Designing a minibinder against an Opitutaceae metallopeptidase family protein

The surface this binder covers is a largely nonpolar stretch of β-strands, bordered by proline-containing loops and by helices that carry some polar and charged side chains. It belongs to a metallopeptidase family protein from Opitutaceae, and our sequence may be just one domain of it.

Target: MTLNDLRKIAAAEISATIAELSPPLRPHAERIPVLCHDHPSPEILGAEFEPDILGLFVGPAHGDSIGDEVGPPTQILLFLSNLWDYAEHDRETFLDEVHITYLHELGHYFGWDEDDLAERDLD

Starting binder: SNNSAFDGGGDDEETQAQAIEMAREYVERTKSPLMKAHFAEATKLFDEYLAAKAAGESDEILEDLFDKSNKNHVDVQLLIAKQ

Modelled complex:
Amino acid sequence: MTLNDLRKIAAAEISATIAELSPPLRPHAERIPVLCHDHPSPEILGAEFEPDILGLFVGPAHGDSIGDEVGPPTQILLFLSNLWDYAEHDRETFLDEVHITYLHELGHYFGWDEDDLAERDLD
Amino acid sequence: SNNSAFDGGGDDEETQAQAIEMAREYVERTKSPLMKAHFAEATKLFDEYLAAKAAGESDEILEDLFDKSNKNHVDVQLLIAKQ
């Protein structure tokens, strides 16, 4: 599986996951870009971060705007090589982990803390 | 009609373009030279990707340009996350 192969099947899984969201949640998810790449750049993360993170939520959560200032955009990152390795190179396990990781990061947008995520089996 | 039948990575190309445009104003206001450098490189490589696609370059070339653009924009997002 190349990075491009993984990107294509992950994009299809993310689209299916978004389509399954309840109507109040789906429009929010549809406006948040999901960027997929192989792994986080070690030179950016530094030695303090785990290089095998599966995904990341970046930017403000829902309702966190303060005043009229322009803040960073809300975006979700998925690290496909890390997800593939976590899935032990099994396609069905990889797609399940893409689904779970995407919802975990999207949960941060909705203000779900780690206990909320664990109760939803998104940890 | 609609030219979405061709896309070097389908929804990935549209997503990359959207992600770049959503970040542009924020990056222009930042004081981080590193973030500006990665954003400029991501944008330049994405423009090169679009030009190469229009010129009918090979899938290998298109994929390389897209991946490098994408890596640089992911680096922008990682830098934002560390703030």

The binder has 83 residues. Its helix 1 lies along target P33 and the loop from V70 to P73, while its helix 3 runs from target N4 and R7, past H37 and S41, to I44 and V58. All structures and binding effects here are computed predictions, with no experimental measurement behind them. Each mutant is built on the running best and compared with it, and substitutions always refer to the binder.

We begin with E63Y+D75S+K82R, all in helix 3. E63 rests on target N4, D75 hydrogen-bonds to target S41 and touches I44, and K82 bonds to the backbone of target I44 while lying against I44 and F49. The predicted effect is strongly negative. No reliable pose emerges, so we cannot inspect new contacts or single out a substitution.

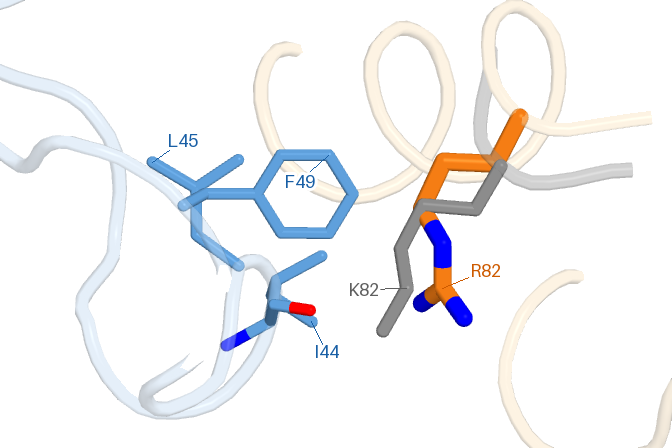
K82R, laid onto the earlier pose, with the old side chain gray, the new one orange, and target I44, L45 and F49 blue. Each close-up shows one of several predicted models, with close polar atoms joined by dashes; the text follows the consensus of the predictions, so the two can differ.

A23S changes a helix 1 alanine that sits against target P73. This is expected to help, and the mutant becomes the running best. The serine hydrogen-bonds to target Q75, and binder E63 and N70 gain bonds to target N4 and R7 respectively. A small hydroxyl probably suits this spot because it reaches a polar partner with little added bulk.

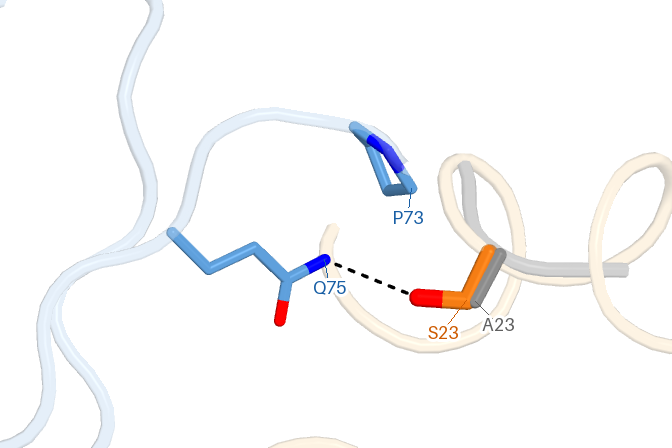
A23S beside target P73 and Q75.

Next comes D12W+N70S+D75L. D12 in helix 1 touches target R7; N70 in helix 3 bonds to target R7, H37 and the C36 backbone; D75 bonds to target S41. The mutant ranks far lower. Tryptophan spreads over target R7, A11 and C36, but serine keeps only the H37 bond, and leucine merely touches S41 and I44. Binder K71 also loses its bond to S41. Added nonpolar contact may be poor compensation for this polar network.

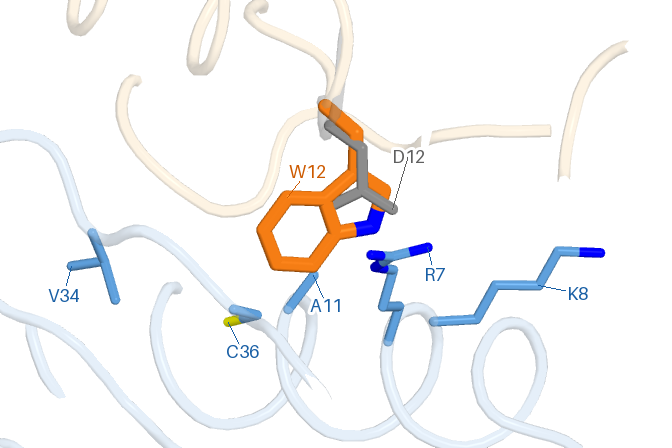
D12W near target R7, A11 and C36.

K71D reverses the charge of a helix 3 lysine that leans on target H37 and bonds to S41. It is predicted to be very harmful. Aspartate bonds to H37 instead of S41, and binder N70 and H73 lose their bonds to target R7 and Q75. The shorter side chain may fall short of S41, and its negative charge may be unwelcome near target E43.

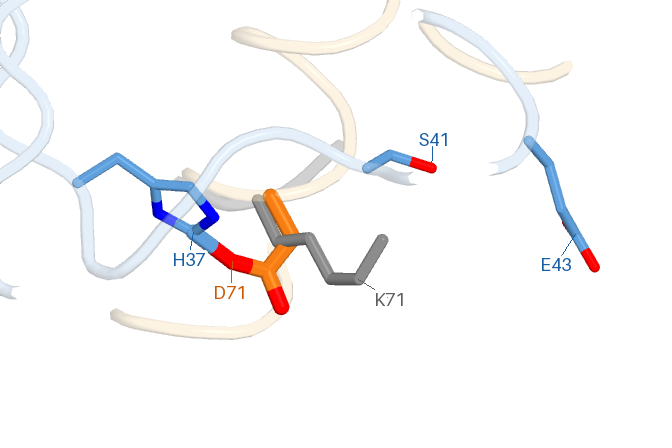
K71D with target H37, S41 and E43.

In Q18A+M22Q+H73Y, both helix 1 residues start out touching target P33, with M22 also reaching P73, while H73 in helix 3 bonds to target Q75. The combination is expected to hurt. Tyrosine keeps that bond and adds contact with target L35, but alanine makes no lasting contact and glutamine touches only P73. Binder A19 and S23 lose their bonds to Q75, suggesting that helix 1 is less well seated, though the cause is not isolated.

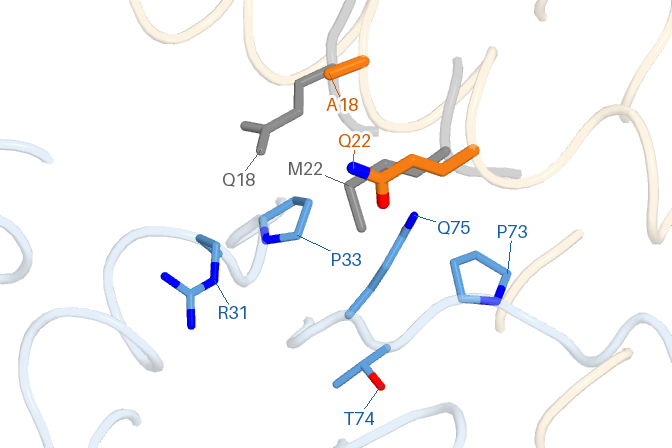
M22Q and Q18A near target R31, P33, P73 and Q75.

Q18R alters just the helix 1 glutamine that rests on target P33. The change is predicted to be harmless, with no gain either, so it is not kept. Arginine bonds to the backbone of target E30, perhaps an even exchange for the proline contact.

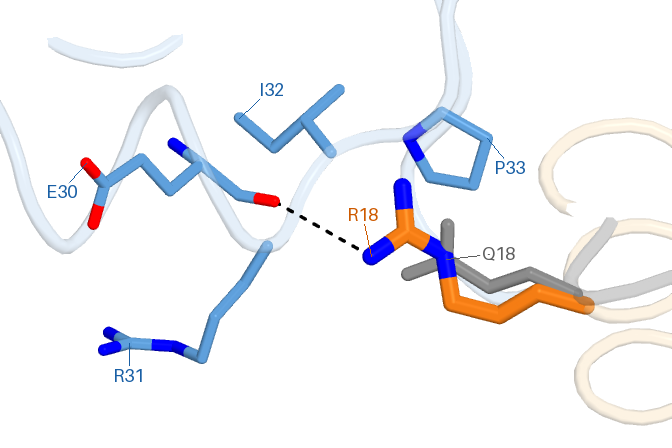
Q18R alongside target E30, R31 and P33.

Now consider F6Y+Q18E+Y26H. F6, in a loop, has no persistent target contact, Q18 touches target P33, and Y26 in helix 1 covers target V70, G71 and P72. Here the predicted effect is sharply negative, and the complex cannot be modelled with confidence. A smaller, more polar ring at 26 might cover the target loop poorly, but the other substitutions could also contribute.

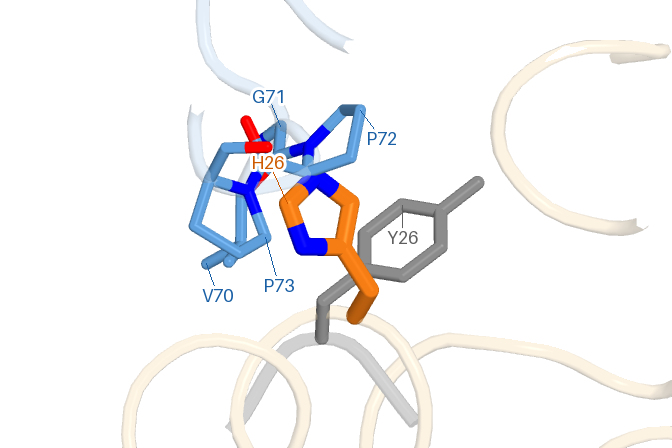
Y26H, placed on the earlier pose, with target V70 through P73.

M22Q+D67N+Q77M involves both contacting helices. M22 touches target P33 and P73, and D67 forms a salt bridge with target R7. Binder Q77 lies on target V58, Q75 and L77 and bonds to Q75. The predicted effect is positive, and all three substitutions join A23S in the running best. Q22 bonds to the target R31 backbone while still touching P33, N67 holds R7 through a hydrogen bond, and M77 extends its predecessor's packing to target P73. Flexible, nonpolar methionine plausibly suits that mostly hydrophobic patch, but the credit belongs to the set. Recall that M22Q also appeared in a mutant that ranked lower.

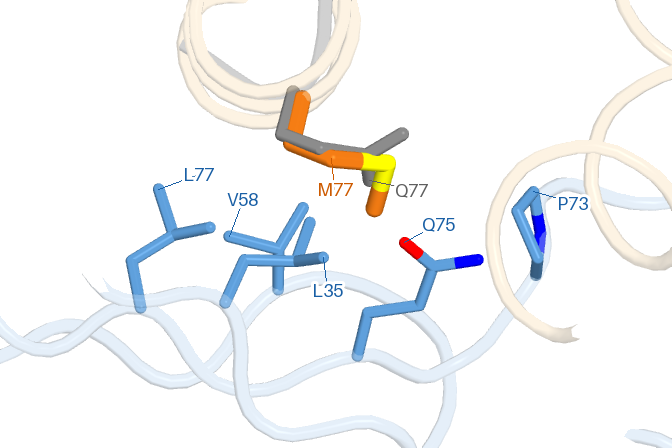
Q77M among target L35, V58, P73, Q75 and L77.

S23I replaces the helix 1 serine that bonds to target Q75. This mutant ranks lower. Isoleucine touches target P73, as alanine did, but cannot make the bond, and binder M77 loses its own contact with P73. Serine's advantage over both alternatives points to the hydroxyl, and a branched side chain may also crowd the site.

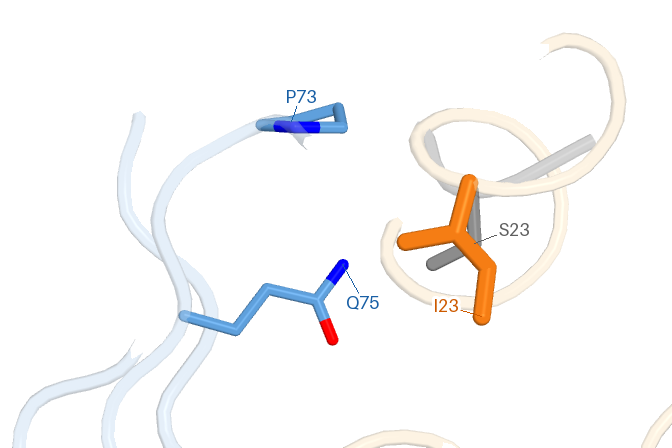
S23I next to target P73 and Q75.

With Q18M we return to the glutamine on target P33. The predicted effect is neutral, and glutamine stays. Methionine makes the same contact, which suggests that the amide matters little here.

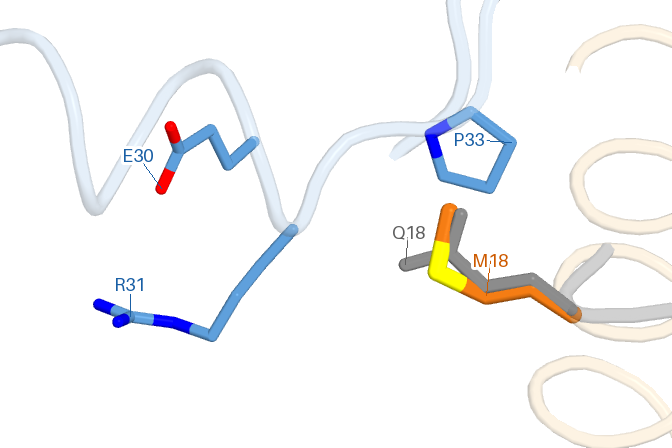
Q18M near target E30, R31 and P33.

A5E puts a charge on a loop position with no steady hold on the target. The mutant ranks about level and is set aside. Glutamate finds no partner either, which likely explains the indifference.

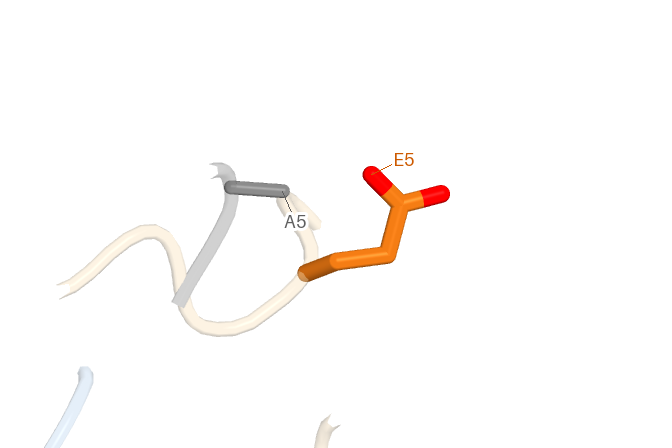
A5E, with the old binder laid onto the new pose and no target residue close enough to draw.

T15R lengthens a helix 1 residue that touches target P33. It is expected neither to help nor to hurt, and threonine remains. Arginine reaches target I14 and V34 and bonds to target S15, as binder D11 now does too. These extra contacts do not explain why the ranking stays put.

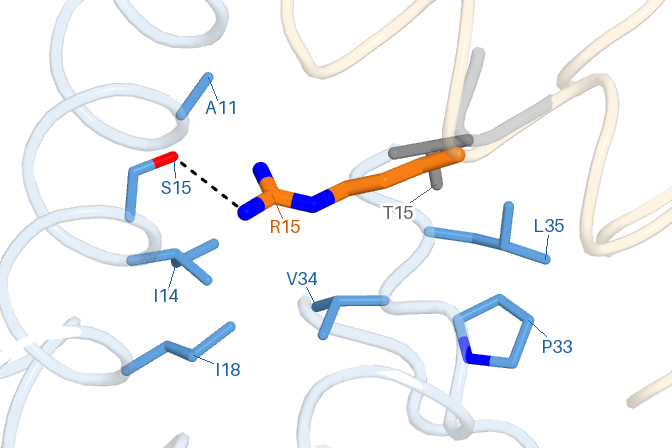
T15R with target I14, S15, P33 and V34.

Y26K replaces the helix 1 tyrosine, which by now spans target V70, G71, P72 and P73. This is expected to hurt badly, and no trustworthy pose is found. Aromatic rings stack well on proline and on the exposed backbone of glycine, and a narrow, charged lysine probably cannot do that job.

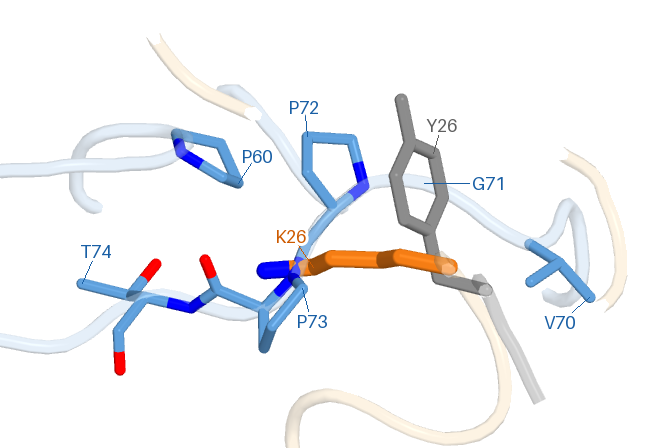
Y26K, superposed on the earlier pose, against target V70 through P73.

L78F enlarges a helix 3 leucine that contacts target P40, I44 and L77. The substitution is predicted to be harmful. Phenylalanine additionally reaches target L45, F49, L56 and F79, but binder N70 loses its bond to the target C36 backbone and K82 no longer lies against I44. The ring may be shifting helix 3, so that fuller local packing costs contacts elsewhere.

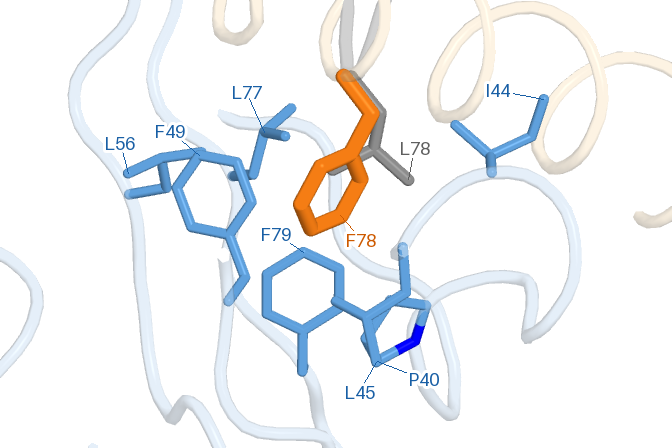
L78F among target P40, I44, L45, F49, L56, L77 and F79.

H38Y+E63D+L78F combines that substitution with changes at H38 in helix 2, which only grazes target I44, and E63, which rests on target N4. The mutant ranks much lower. Tyrosine settles against I44, aspartate bonds to N4, and phenylalanine again reaches widely, with the same losses at binder N70 and K82. L78F probably accounts for part of the drop, but the contacts do not explain why it is steeper.

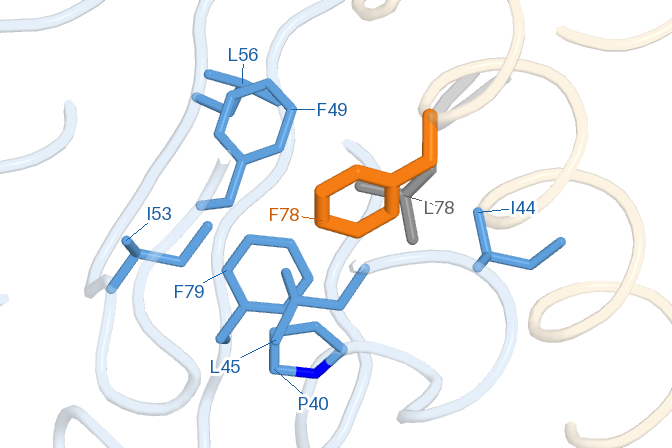
L78F in the combined mutant, with target P40, I44, F49, I53 and L56.

A5M+R29Y+F66Y changes the noncontacting loop alanine, a helix 1 arginine that touches target V70, and a helix 3 phenylalanine that lies against target R7. A large negative effect is predicted. Without a dependable pose, we cannot tell which change is responsible or why.

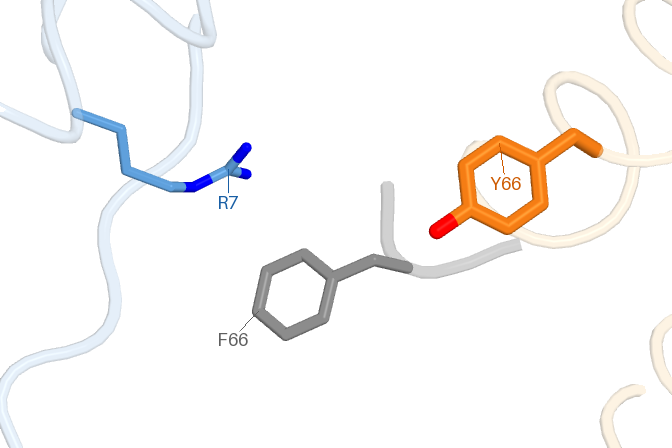
F66Y, overlaid on the earlier pose, beside target R7.

A19W replaces a helix 1 alanine that fits against target P33 and L35 and bonds through its backbone to target Q75. The predicted effect is negative. Tryptophan touches target P73 instead, while binder D12, Q18 and Q22 lose their respective contacts with target R7, P33 and the R31 backbone. The large ring likely keeps helix 1 from approaching closely.

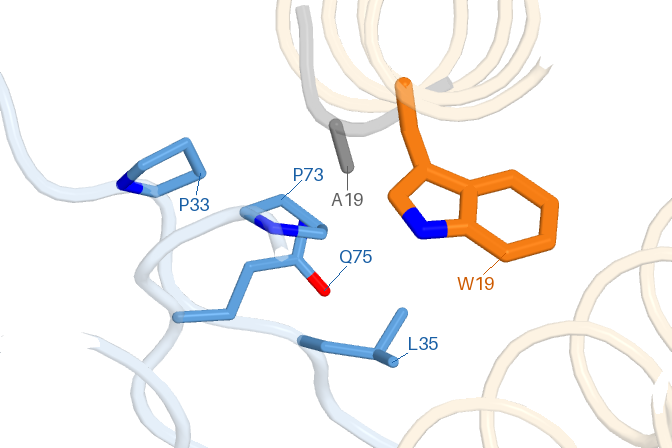
A19W with target P33, L35, P73 and Q75.

The best design overall carries M22Q+A23S+D67N+Q77M. It ranks far higher than the starting binder, and its interface is predicted with confidence.

Final binder: SNNSAFDGGGDDEETQAQAIEQSREYVERTKSPLMKAHFAEATKLFDEYLAAKAAGESDEILEDLFNKSNKNHVDVMLLIAKQ

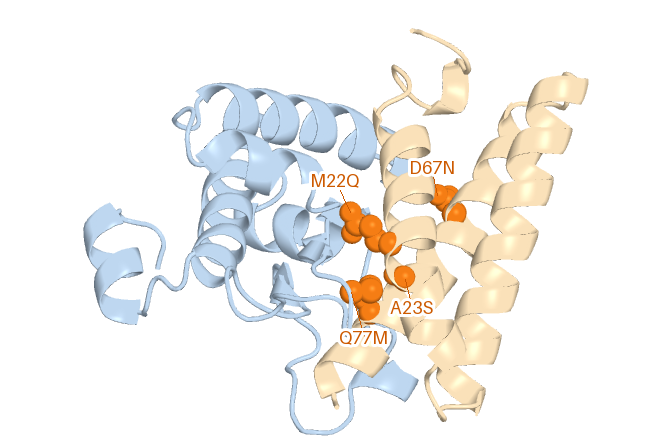
The final complex, with the target pale blue, the binder pale orange, and side chains that differ from the start as orange spheres.

On helix 1, the predictions favor a close fit: small alanine at 19 against target P33 and L35, serine at 23 to bond with target Q75, and tyrosine at 26 over the target's V70 to P73 loop. On helix 3, they favor lysine at 71 by target H37 and S41, and leucine at 78 against target P40 and I44. Glutamine at 22, asparagine at 67 and methionine at 77 are favored as a group, offering hydrogen bonds to the target's R31 backbone and R7 and nonpolar packing on its strands. Binder N70, D75 and K82 also seem worth keeping for their hydrogen bonds, although they were only changed alongside other residues.

Binder positions 5, 15 and 18 tolerate the single substitutions tried, without predicted gain. The predictions argue against bulk at 19 or 23, lysine at 26, aspartate at 71 and phenylalanine at 78. On this target, they favor side chains that preserve the seating of both helices over larger ones that simply touch more surface.